Interviewer: The target is a plasmid stabilization protein from Alphaproteobacteria, with this sequence: MTYTVIFSFEARMDLADLFDYLAEKAGEDFAQAYIRKIIDHCHRFDMFPRRGTLRDDIEPGLRLVGYRRRATIAFRVEEHTVTIARILYGGKSLGGPDDAEEDDDLL

The starting binder is an antibody Fv: VH: EVQLVESGGGLVQPGGSLRLSCAASGYFFSFNLMNWVRQAPGKGLEWMGWIFTYDGDTIYADSVKGRFTFSLDTSKSTAYLQMNSLRAEDTAVYYCARGPRIRGLRYWGQGTLVTVSS VL: DIQMTQSPSSLSASVGDRVTITCKASQNINNLLAWYQQKPGKAPKALIYSGSSLQSGVPYRFSGSGSGTDFTLTISSLQPEDFATYYCQQLWSYPWTFGQGTKVEIK

Where do they meet?

Designer: On a helical face of the target. Heavy CDR-H1 covers target Phe19, Ile35 and Ile39, CDR-H2 surrounds target Arg12, and CDR-H3 faces the target's acidic Asp17, Asp20 and Glu24. Light Tyr94 and Trp96 touch target Phe9 and Met13, respectively. Numbering runs sequentially along each chain, without an antibody scheme. All structures and binding effects here are computed, not measured in a laboratory.

Interviewer: Describe the change in predicted affinity from heavy F31T.

Designer: It falls. Heavy Phe31 lies against target Phe19, Gln32, Ile35 and Ile39, whereas threonine keeps only Ile35. Heavy Phe28 also loses its hold on target Phe19 and Glu28, so the cost may include disturbing the surrounding loop.

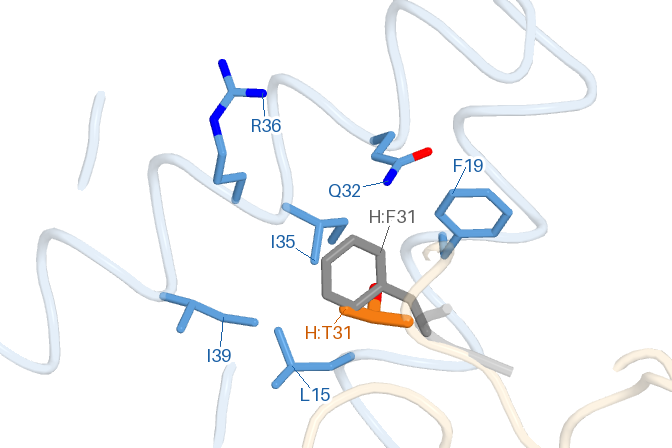
Heavy F31T near target Phe19, Gln32, Ile35 and Ile39, with the old side chain gray, the new one orange and target residues blue. Only one of the repeated predictions is pictured each time, with dashes for its possible hydrogen bonds; some don't hold up in repeat predictions, and the text doesn't count them.

Interviewer: What's the effect of heavy D57E on binding?

Designer: Positive, by prediction. The aspartate forms a salt bridge with target Arg12. The longer glutamate lacks that bridge in this model, but rests against both Arg12 and target Phe9, and that extra reach may explain the gain. D57E enters the working design.

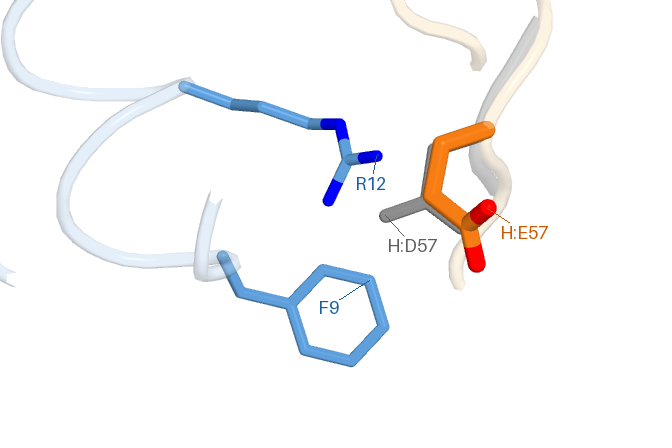
Heavy D57E beside target Phe9 and Arg12.

Interviewer: Is the heavy I102Y variant a stronger binder than the working design?

Designer: No, it is predicted to be about equivalent. Tyrosine still touches target Asp17, but trades a backbone hydrogen bond there for a hydrogen bond to target Asp20. The exchange seems to balance, and isoleucine stays.

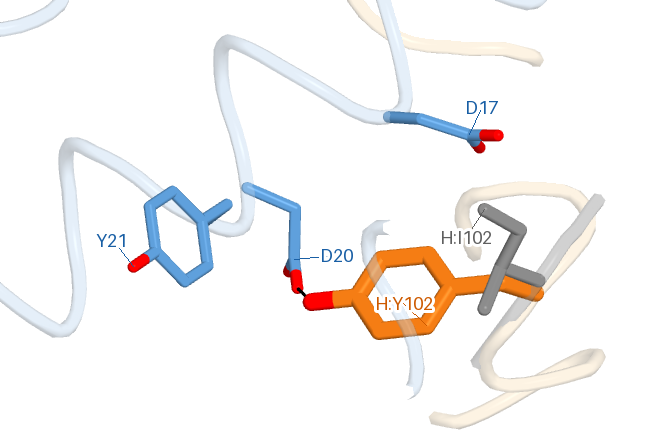
Heavy I102Y with target Asp17, Asp20 and Tyr21.

Interviewer: Does heavy D55Q improve affinity?

Designer: No, computed affinity drops sharply. Heavy Asp55 sits against target Arg12 and pairs with its charge, while neutral glutamine only grazes it. Heavy Arg101 and light Trp96 also lose target Met13. The negative charge appears important here, and we keep it.

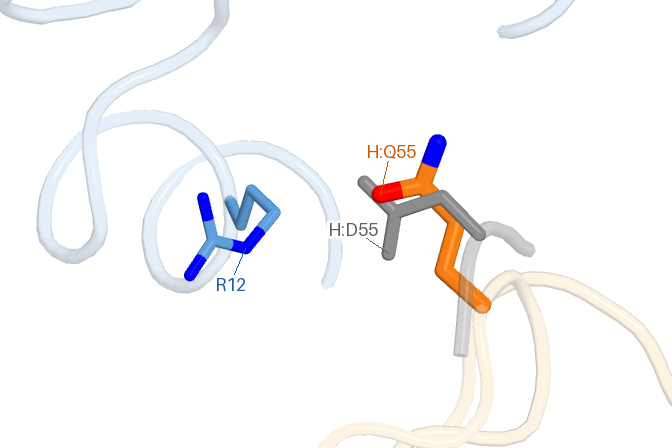
Heavy D55Q next to target Arg12.

Interviewer: What does heavy F31R do to affinity?

Designer: It greatly reduces predicted affinity. The phenylalanine occupies a largely hydrophobic patch bordered by target Arg36. The arginine variant cannot be placed reliably, so its contacts are unknown, though a positive charge plausibly suits that setting poorly.

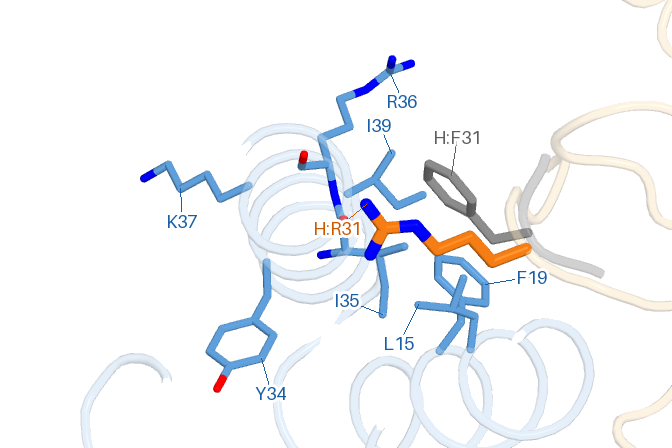
Heavy F31R laid onto the earlier design's pose, near target Phe19, Ile35, Arg36 and Ile39.

Interviewer: Does the heavy F28Y variant bind less or more avidly than the working design?

Designer: About equally avidly, as modelled. Tyrosine preserves the contacts with target Phe19 and Gln32 and the backbone hydrogen bond to target Glu28. It adds packing against Glu28 and a hydrogen bond to target Arg36, perhaps merely replacing bonds to water. Phenylalanine stays.

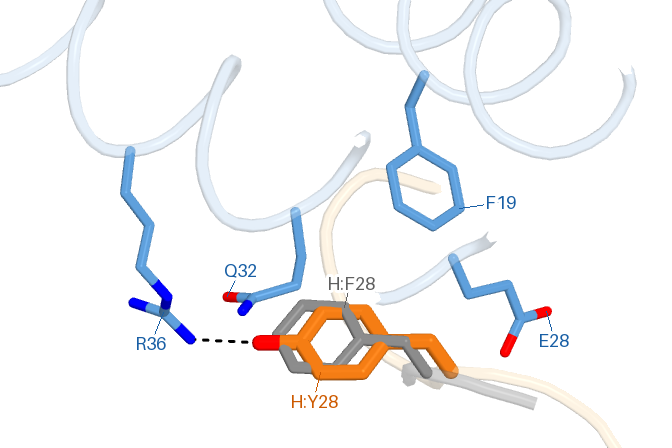
Heavy F28Y among target Phe19, Glu28, Gln32 and Arg36.

Interviewer: How does predicted affinity change with heavy F52N?

Designer: It falls steeply. Heavy Phe52 lies against target Arg12, and aromatic rings are good partners for arginine. Small, polar asparagine probably cannot supply that surface, but this variant yields no dependable bound structure to confirm it.

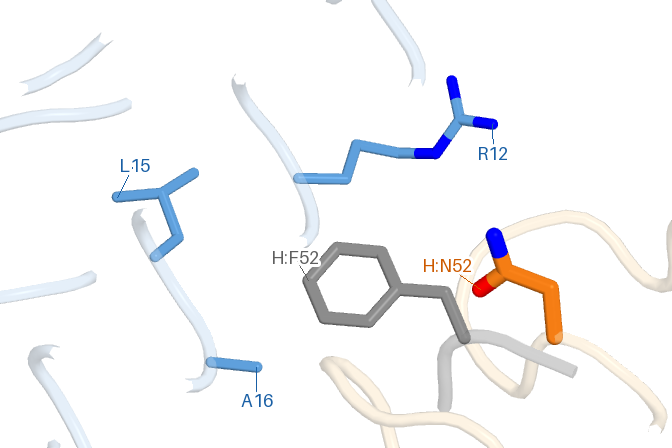
Heavy F52N near target Arg12, Leu15 and Ala16.

Interviewer: How does heavy R101F affect binding?

Designer: Negatively, and the predicted loss is large. Both residues touch target Met13 and make a backbone hydrogen bond to target Asp17. Nearby, however, heavy Arg98 loses its salt bridge to target Asp20, and heavy Pro100 leaves target Ala16. Removing a positive charge may unsettle the loop on this acidic surface.

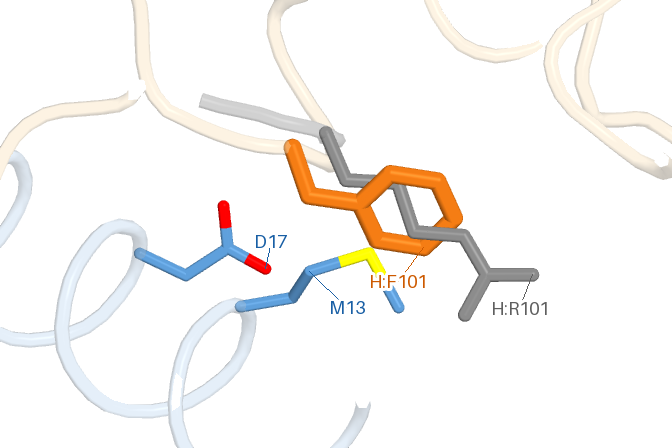
Heavy R101F with target Met13 and Asp17.

Interviewer: Is heavy R101Y stronger than the working design?

Designer: No, it is predicted to be weaker. It keeps the same local contacts and loses the same neighboring ones as phenylalanine, so contacts don't explain its smaller penalty. Both results suggest a preference for arginine over a neutral ring.

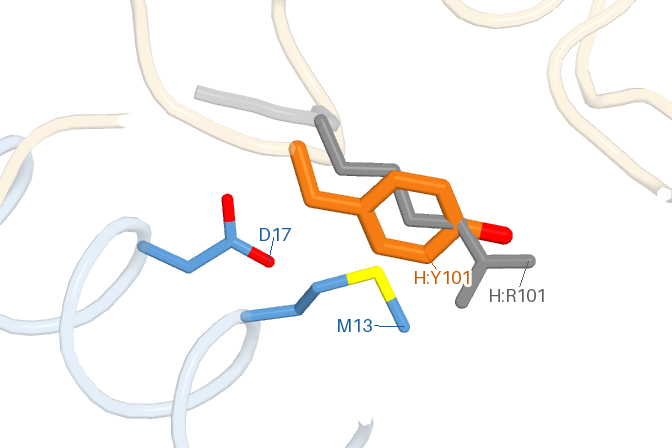
Heavy R101Y with target Met13 and Asp17.

Interviewer: Does affinity improve with heavy R103Y?

Designer: No, expected affinity drops. Heavy Arg103 forms salt bridges with target Asp20 and Glu24, while tyrosine leans on target Asp17 and Tyr21 instead. That packing apparently cannot replace the charge attraction. The working design still carries only D57E.

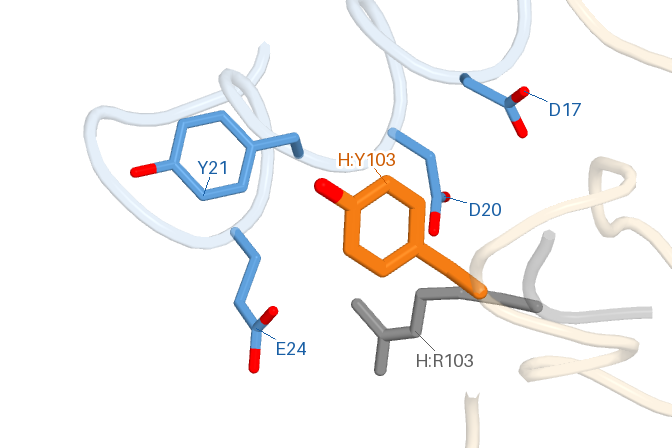
Heavy R103Y near target Asp17, Asp20, Tyr21 and Glu24.

Interviewer: What does heavy P100A do to affinity?

Designer: It raises predicted affinity. Proline rests on target Ala16, Asp17 and Asp20. Alanine keeps Ala16 and makes a backbone hydrogen bond to Asp20, plausibly through the amide hydrogen that proline lacks. Other shifts may contribute: heavy Val2 and Tyr27 reach target Glu28, and heavy Asn32 reaches target Phe19. P100A joins D57E in the working design.

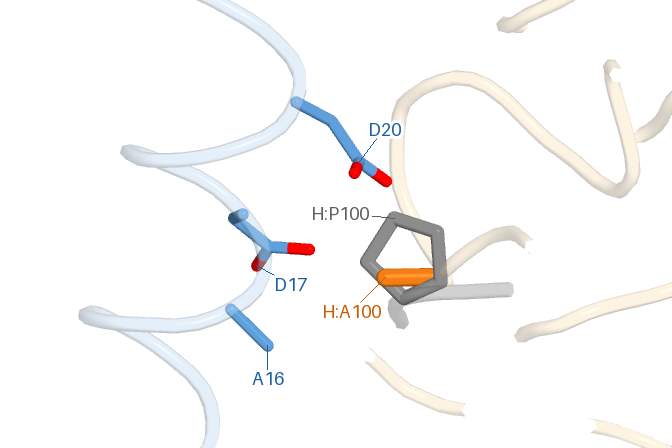
Heavy P100A beside target Ala16, Asp17 and Asp20.

Interviewer: Does the heavy L33F variant bind less or more avidly than that design?

Designer: Far less avidly, by prediction. Leucine fits against target Met13 and Ala16. Phenylalanine keeps both and adds target Arg12, but heavy Val2, Tyr27 and Asn32 lose their new contacts. The bulkier ring may push the interface out of position.

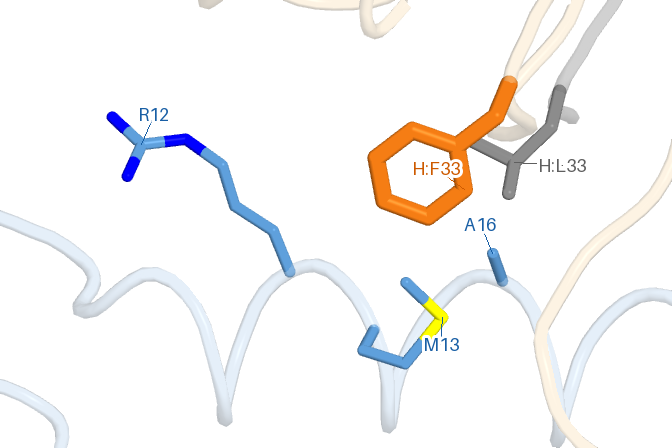
Heavy L33F with target Arg12, Met13 and Ala16.

Interviewer: Describe what happens to predicted affinity with heavy F31A.

Designer: It holds roughly steady. Alanine gives up the ring's broad contacts and touches target Leu15, while heavy Ser30 reaches target Phe19 and heavy Tyr54 hydrogen-bonds to target His43. These adjustments may compensate. The ring thus looks dispensable in this design, and threonine's penalty could reflect its polar, branched shape or the earlier background without P100A. With no gain, Phe31 stays.

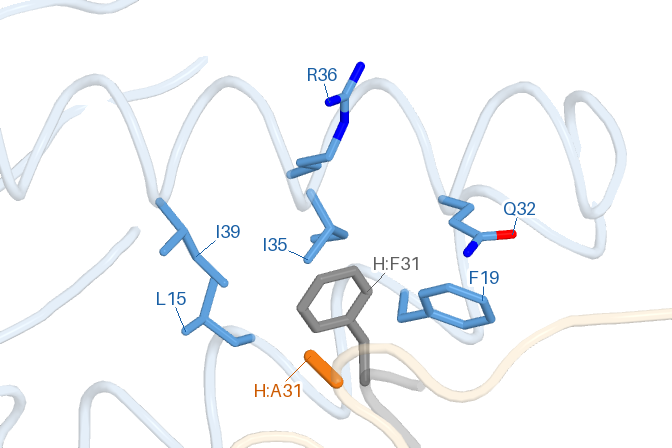
Heavy F31A near target Leu15, Phe19, Ile35 and Ile39.

Interviewer: What's the effect of heavy G99H?

Designer: Negative, strongly so in the prediction. Glycine scarcely brushes target Asp20. Histidine presses against it, but heavy Val2 and Tyr27 lose target Glu28, and heavy Phe52 loses target Ala16. The loop may need glycine's small size or backbone freedom.

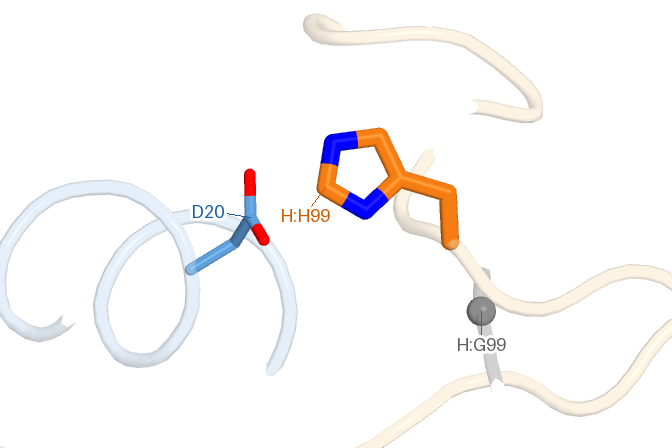
Heavy G99H next to target Asp20.

Interviewer: Is the heavy E57P variant stronger than the working design?

Designer: No, its computed binding is about equivalent. In the current model, heavy Glu57 touches target Phe9 and forms a salt bridge with target Arg12. Proline simply rests against Arg12, while heavy Ile59 picks up Phe9. Charge seems optional here, but glutamate stays.

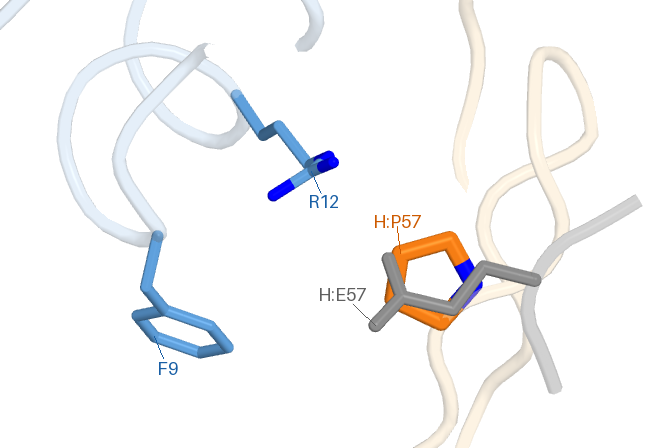
Heavy E57P beside target Phe9 and Arg12.

Interviewer: Which design is best overall?

Designer: The one carrying heavy D57E and P100A. It is predicted to bind far better than the start, with a confidently modelled interface. Its sequence is: VH: EVQLVESGGGLVQPGGSLRLSCAASGYFFSFNLMNWVRQAPGKGLEWMGWIFTYDGETIYADSVKGRFTFSLDTSKSTAYLQMNSLRAEDTAVYYCARGARIRGLRYWGQGTLVTVSS VL: DIQMTQSPSSLSASVGDRVTITCKASQNINNLLAWYQQKPGKAPKALIYSGSSLQSGVPYRFSGSGSGTDFTLTISSLQPEDFATYYCQQLWSYPWTFGQGTKVEIK

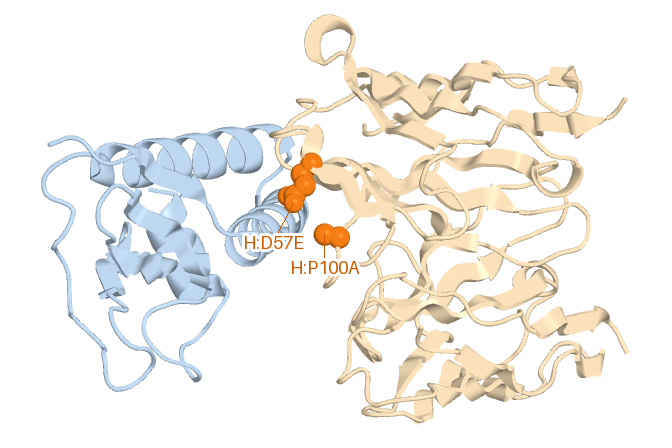
The whole final complex, with the target pale blue, the binder pale orange and the side chains of heavy D57E and P100A as orange spheres.

Interviewer: What does this target want from a binder?

Designer: The predictions favor an interface carried mainly by the heavy chain. Around target Arg12, they favor an acid at heavy 55 and an aromatic ring at heavy 52. Heavy 57 does better with glutamate than aspartate, and also accepts proline.

Along the target's acidic stretch, they favor arginine at heavy 101 and 103. In the final model, heavy Arg101 pairs with target Glu10, Asp14 and Asp17, despite lying near target Arg86. Alanine at heavy 100 lets the backbone bond to target Asp20.

Over the hydrophobic patch, heavy 28 accepts phenylalanine or tyrosine, and heavy 31 phenylalanine or alanine. The predictions argue against threonine or arginine at heavy 31, aromatic replacements for those CDR-H3 arginines, and bulky rings in place of heavy Leu33 or Gly99, where a new local contact comes with losses elsewhere.